Designing a Minibinder Against Periplasmic Protein p19

The target was the bacterial periplasmic protein p19.

Target sequence: MIKKVLSVVAAAAVISTNLFAGEVPIGDPKELNGMEIAAVYLQPIEMEPRGIDLAASLADIHLEADIHALKNNPNGFPEGFWMPYLTIAYELKNTDTGAIKRGTLMPMVADDGPHYGANIAMEKDKKGGFGVGNYELTFYISNPEKQGFGRHVDEETGVGKWFEPFKVDYKFKYTGTPK

Starting binder sequence: GRYQVSREIILFISKQLIKLNREGERPDAKDKAEVDQLIGKLEDLRAHPEKYTEKQRGYIERQLGNFSKLQVLANSDADNDQEIDDVLFKIILD

Computed backbone of the complex, before any changes:
Amino acid sequence: MIKKVLSVVAAAAVISTNLFAGEVPIGDPKELNGMEIAAVYLQPIEMEPRGIDLAASLADIHLEADIHALKNNPNGFPEGFWMPYLTIAYELKNTDTGAIKRGTLMPMVADDGPHYGANIAMEKDKKGGFGVGNYELTFYISNPEKQGFGRHVDEETGVGKWFEPFKVDYKFKYTGTPK
Amino acid sequence: GRYQVSREIILFISKQLIKLNREGERPDAKDKAEVDQLIGKLEDLRAHPEKYTEKQRGYIERQLGNFSKLQVLANSDADNDQEIDDVLFKIILD
Repeated sequence: MIKKVLSVVAAAAVISTNLFAGEVPIGDPKELNGMEIAAVYLQPIEMEPRGIDLAASLADIHLEADIHALKNNPNGFPEGFWMPYLTIAYELKNTDTGAIKRGTLMPMVADDGPHYGANIAMEKDKKGGFGVGNYELTFYISNPEKQGFGRHVDEETGVGKWFEPFKVDYKFKYTGTPK
Repeated sequence: GRYQVSREIILFISKQLIKLNREGERPDAKDKAEVDQLIGKLEDLRAHPEKYTEKQRGYIERQLGNFSKLQVLANSDADNDQEIDDVLFKIILD
């Protein structure tokens, strides 16, 4: 039966597109400590409250850590739940120049849900050394207890001990602000 | 409480790392006053050791040490931006 498949295809050509929000994957996701830990970057974003993150006009990217519970998470999180109250620091090294910068990722929410993120100057960094090139990214992650997130410890409702601080590493090529 | 202080520390250090990395902006007078205030809050926590576990008391002592270093570095005229970066990062990791 000939539905308007052509119309759907035309609309799909408009849509399928694979409309990427400009997100660029950073390496491959890691699975560790009951969590999937993924890194991406996109164009700089405007955030409120003002003054917490670097202003979008001063940045070249928005770096994100997308961290969600795996199946059988030992701390009581159902699979796919966003992991709250993490303390996340990053170290970003241009391996071509040796330049290193460090910062934190802050919790925030976008139209696709919560994440940890920061606006970062790359080419706009006045110290230099953060242009297009090859990079290593490290996340340093501390568990939610550091920010006062409690857990049950009784036999009937208790959950497993939190993980100790750990790090994960990624390699990627930075090709400039995503369009 | 201790967790409110931990969250205040995280926010303050995050801002300092942004400032230092962007244009080499060192802690200004307002930032130095906030370092003093955070030291005072950590000292208040330390004054009540019975409220905390051994691990929590360890955290308080480590952060007092770290903030004392930051205070010295921030008040120095030396070209010490790397040392400030290192202690800011250690504070966030501790």

All structures and binding outcomes described here were predicted by computer, and none was measured.

The first variant carried Ile18Thr in helix 1 of the binder, where isoleucine had rested against the target's Asp53 and Leu54. It outperformed the starting design in silico and became the baseline for the next comparison. Threonine kept those contacts and added a hydrogen bond to the backbone of target Ile52, so a small polar side chain probably suited this loop.

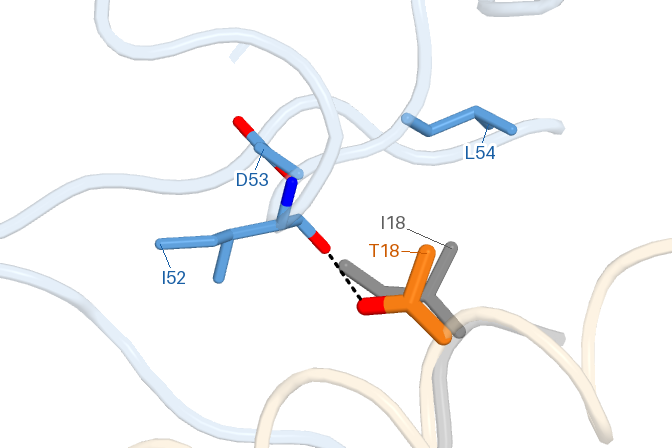
Ile18Thr is shown with target Ile52, Asp53 and Leu54, with the old side chain in gray, the new one in orange and the target's residues in blue. Only one of the repeated predictions is pictured each time, with dashes for its possible hydrogen bonds; the text counts only contacts that most of the models share.

Arg7His + Ile92Trp altered helices 1 and 4. Arg7 had lain against target Gln147 and hydrogen-bonded to its backbone, while Ile92 had packed against target Thr87, Ala89 and Thr104, with a backbone hydrogen bond to Lys146. The pair was expected to reduce affinity greatly and was dropped. Neither new side chain could be placed reliably, so contacts could not explain the loss, although tryptophan may have been too bulky for the site.

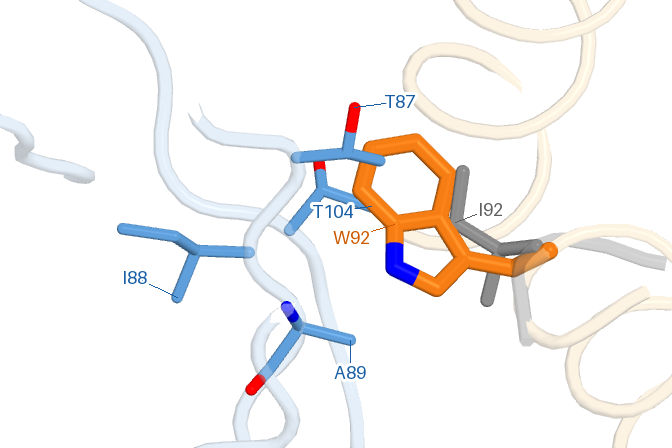
Ile92Trp is shown with target Thr87, Ile88, Ala89 and Thr104.

Ser6Val + Ser14His replaced two serines in helix 1. Ser6 had hydrogen-bonded to the backbone of target Lys146, and Ser14 had touched and hydrogen-bonded to target Thr104. This variant was expected to be a stronger binder, and both substitutions joined the baseline. Val6 traded its hydrogen bond for packing against Lys146. His14 reached target Ile52, Asp53 and Met106, and hydrogen-bonded to Asp53 and to both the side chain and backbone of Thr104, although binder Thr18 lost its bond to Ile52. A polar ring bridging the target's loop and strand was a plausible source of the gain, but neither substitution was tested alone.

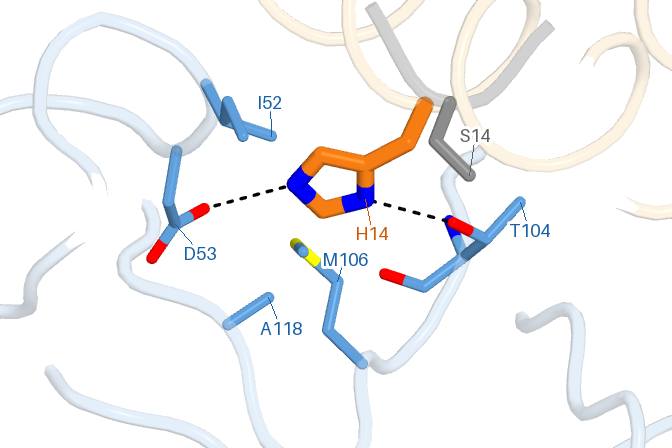
Ser14His is shown with target Ile52, Asp53, Thr104, Met106 and Ala118.

Leu20Ala + Ile92Asn changed a leucine that grazed target Lys127 and the isoleucine seated on target Thr87, Ala89 and Thr104. It underperformed by a wide margin in silico and was discarded. Ala20 still grazed Lys127. Asn92 kept the backbone hydrogen bond but packed only against Thr104, and binder His14 lost its packing with target Asp53. A polar amide was probably a poor substitute for a branched hydrocarbon on these strands.

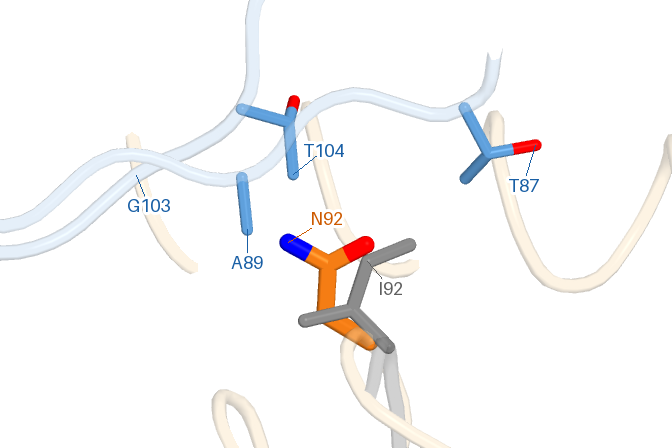
Ile92Asn is shown with target Thr87, Ala89, Gly103 and Thr104.

Arg7Lys kept the positive charge of the residue that packed against target Gln147 and bonded to its backbone. Predicted affinity was essentially unchanged, and the baseline kept arginine. Lysine preserved the packing without the hydrogen bond, which suggested that the bond contributed little.

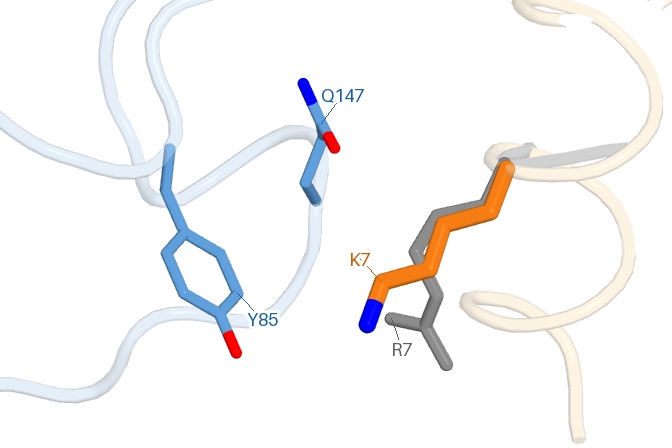
Arg7Lys is shown with target Tyr85 and Gln147.

Leu11Phe + Leu93Phe introduced aromatic rings where Leu11 had touched target Ile52 and Leu93 had touched target Tyr140. The variant was expected to be a much weaker binder and was set aside. Phe11 met target Met106 instead of Ile52, and Phe93 reached target Pro165 as well as Tyr140. Elsewhere, packing was lost between binder His14 and target Asp53, and between binder Ile92 and target Ala89. One or both rings may have nudged the helices out of position.

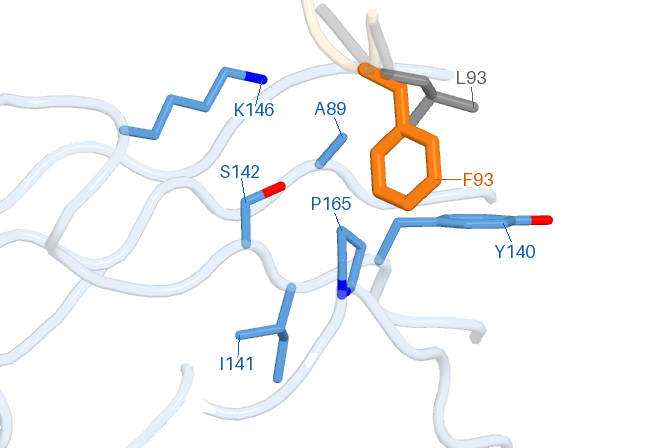
Leu93Phe is shown with target residues including Ala89, Tyr140 and Pro165.

Val6Leu + Ile92Met put longer hydrophobic side chains in place of the valine on target Lys146 and the isoleucine on target Thr87, Ala89 and Thor104. Together they were expected to reduce affinity, and neither was kept. Leu6 only brushed Lys146, and Met92 lost Thr87 and Ala89. The binder's Arg7, Ile10 and His14 also lost packing against target Gln147, Thr87 and Asp53, respectively. Shape therefore seemed to matter as well as hydrophobicity.

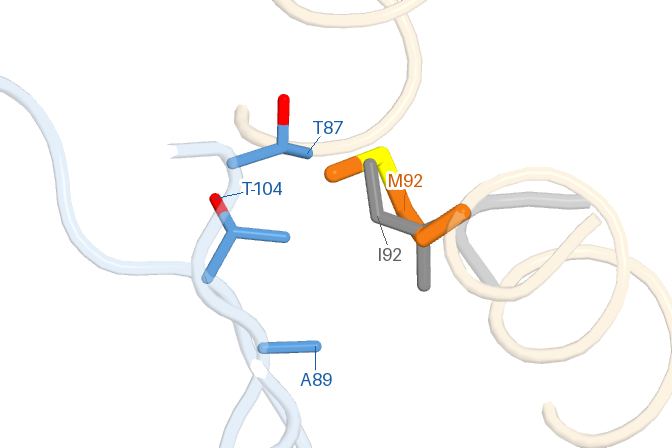
Ile92Met is shown with target Thr87, Ala89 and Thr104.

Arg7His + Gln71Arg revisited the arginine on target Gln147 and changed a helix 3 glutamine that had no lasting contact with the target. It performed on a par with the baseline in silico and was not adopted. His7 reproduced arginine's packing and hydrogen bond, while Arg71 found no stable partner. This tolerance of histidine pointed to Ile92Trp as the likelier cause of the earlier loss with Arg7His + Ile92Trp.

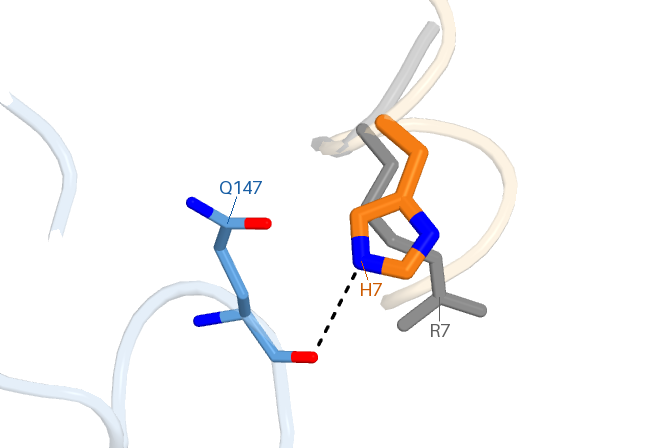
Arg7His is shown with target Gln147.

Asn21His + Ile92Leu replaced an asparagine hydrogen-bonded to the backbone of target Arg102 and exchanged the isoleucine on target Thr87, Ala89 and Thr104 for its isomer. The variant underperformed in silico, so the baseline stood. His21 packed against target Lys101 and Arg102 without the hydrogen bond, and Leu92 lost Thr87. Binder Leu17 gained contact with Arg102, but His14 lost its bond to the backbone of target Thr104. Either substitution could have been responsible, although leucine, like asparagine and methionine before it, failed to reach Thr87, hinting that isoleucine's branching fitted this site best.

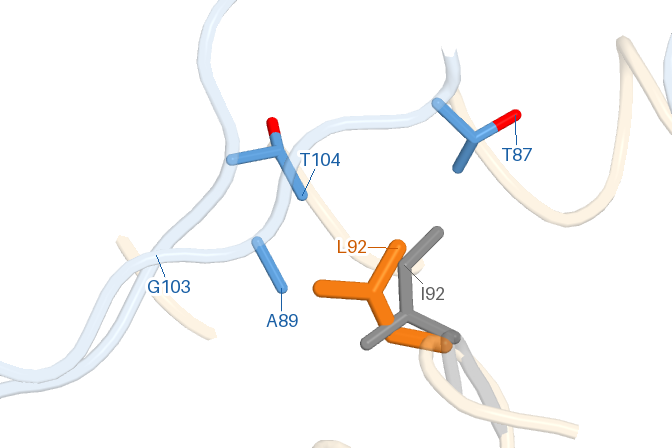
Ile92Leu is shown with target Thr87, Ala89, Gly103 and Thr104.

Gln82Glu placed a negative charge in helix 4, where glutamine had made glancing contact with target Arg102. It was expected to leave affinity about the same and was not retained. Glutamate made no persistent contact with the target, perhaps because it lay too far out to form a salt bridge.

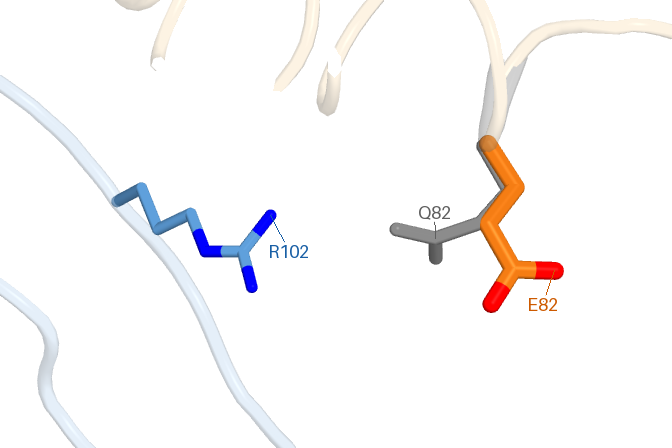
Gln82Glu is shown with target Arg102.

Phe89Trp enlarged the binder ring that lay against the target's Ala89, Tyr90, Arg102 and Tyr140. The variant matched the baseline in silico, and phenylalanine stayed. Tryptophan kept all these neighbors and added target Glu91. The site apparently had room for a larger ring, but phenylalanine already covered the useful surface.

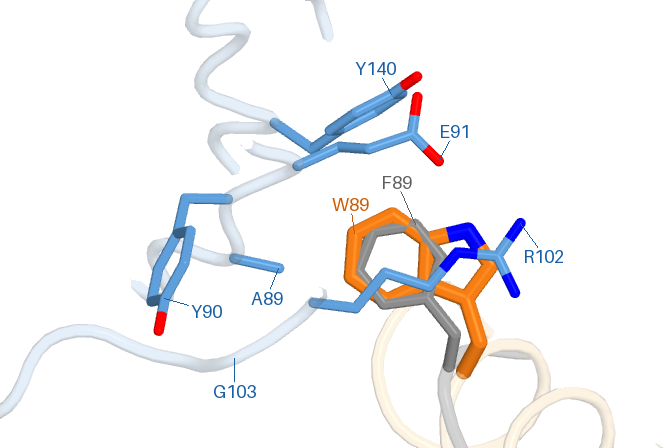
Phe89Trp is shown with target Ala89, Tyr90, Glu91, Arg102, Gly103 and Tyr140.

Ile13Val + Arg22Asp shortened a side chain that skimmed target Thr104 and reversed the charge of one that lay across target Leu54 and Leu58. The pair was expected to enhance affinity and was carried into the baseline. Val13 remained marginal. Asp22 packed against target Leu54, Lys101 and Ile120, formed a salt bridge with Lys101 and hydrogen-bonded to the backbone of Ala121, despite the like charge of target Asp125 nearby. Binder Asn21 gained a backbone hydrogen bond to Lys101, and binder Glu23 settled against Leu54 and Leu58. A short polar partner probably suited Lys101 better than a long positive one, though a contribution from Val13 could not be excluded.

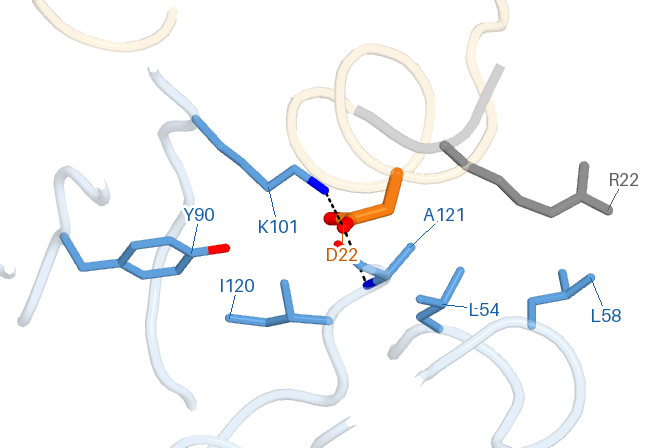
Arg22Asp is shown with target Leu54, Leu58, Tyr90, Lys101, Ile120 and Ala121.

Tyr3Ser + Asp86Phe replaced a tyrosine covering target Lys146, Gln147 and Gly148 and an aspartate salt-bridged to target Arg102. Predicted binding hardly moved, and the baseline was kept. Ser3 made only faint contact with Gln147 and Gly148, and Phe86 had no consistent partner. Both original interactions seemed dispensable, the salt bridge possibly because binder Asp85 also paired with Arg102.

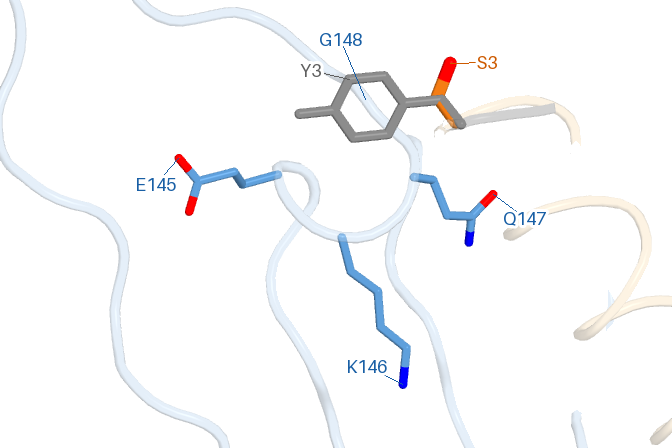
Tyr3Ser is shown with target Glu145, Lys146, Gln147 and Gly148.

Leu93Met put a more flexible side chain where leucine had met target Tyr140. The variant was expected to bind about as well as the baseline and was not taken forward. Methionine still touched Tyr140, although binder Phe89 lost contact with target Tyr90. Either hydrophobic chain appeared adequate here.

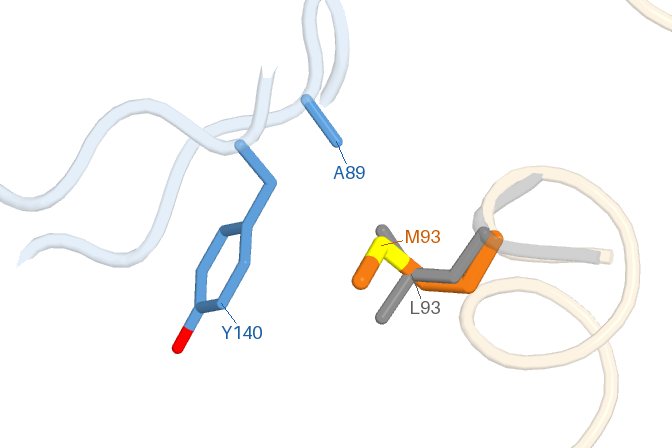
Leu93Met is shown with target Ala89 and Tyr140.

Asp22Asn + Lys51Leu neutralized the aspartate paired with target Lys101 and a binder loop lysine that had no regular target contact. It tied with the baseline in silico, and neither substitution was kept. Leu51 stayed uninvolved. Asn22 hydrogen-bonded to Lys101, kept the bond to the backbone of target Ala121, and packed against target Leu54 and Ala121. A compact hydrogen-bonding side chain thus seemed to matter more than the negative charge itself.

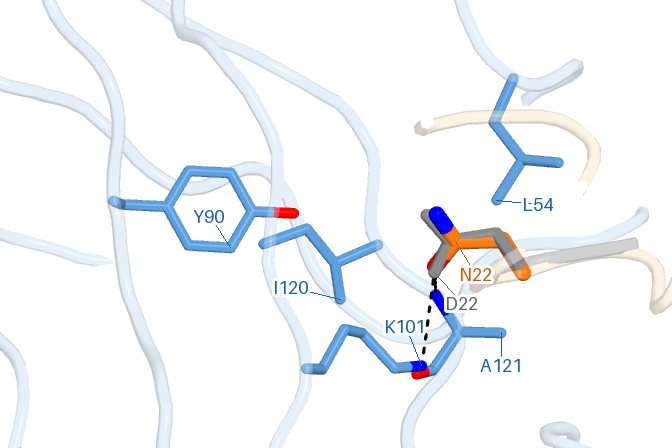
Asp22Asn is shown with target Leu54, Tyr90, Lys101, Ile120 and Ala121.

Tyr3Phe + Glu23Leu removed the hydroxyl from the ring on target Lys146, Gln147 and Gly148 and replaced the glutamate on target Leu54 and Leu58. No appreciable change in affinity was expected, and the baseline remained. Phe3 kept tyrosine's contacts, Leu23 touched only Leu54, and binder Asp22 gained packing against target Ala121. Neither the hydroxyl nor the charge appeared important.

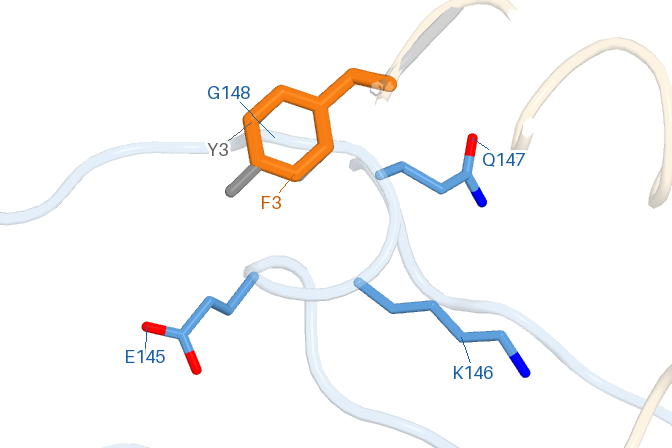
Tyr3Phe is shown with target Glu145, Lys146, Gln147 and Gly148.

The best design overall carried Ser6Val + Ile13Val + Ser14His + Ile18Thr + Arg22Asp. Its interface was predicted with confidence, and it was expected to be a much stronger binder than the starting design.

Final binder sequence: GRYQVVREIILFVHKQLTKLNDEGERPDAKDKAEVDQLIGKLEDLRAHPEKYTEKQRGYIERQLGNFSKLQVLANSDADNDQEIDDVLFKIILD

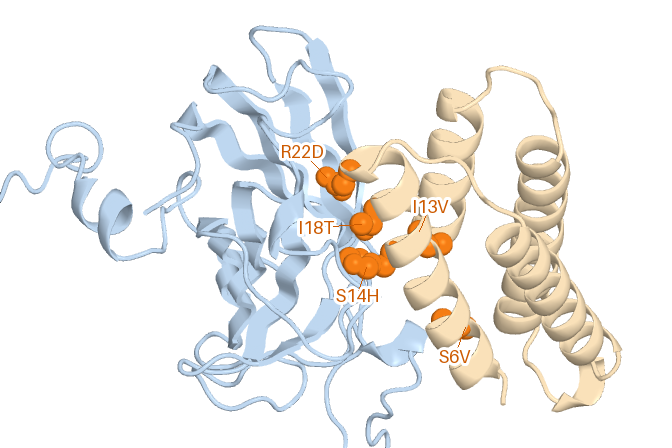
The whole final complex is shown with the target in pale blue, the binder in pale orange and the side chains that differ from the start as orange spheres.

The predictions favored a binder that engaged p19 through helices 1 and 4. In helix 1, they preferred histidine at position 14 to bridge target Asp53 and Thr104, threonine at 18 beside target Leu54, and aspartate or asparagine at 22 to meet target Lys101 and the Ala121 backbone. Valine at 6 against target Lys146 and asparagine at 21 on the target Arg102 backbone completed the preferred set, although of these positions only 18 was varied alone. In helix 4, they favored isoleucine at 92 on target Thr87, Ala89 and Thr104, an aromatic ring at 89, and leucine or methionine at 93 against target Tyr140. Binder positions 3, 7, 23, 82 and 86 tolerated the substitutions tried. The predictions argued against placing phenylalanine at both 11 and 93 and, most consistently, against replacing Ile92, since every variant that did so underperformed in silico, albeit always with a second substitution present.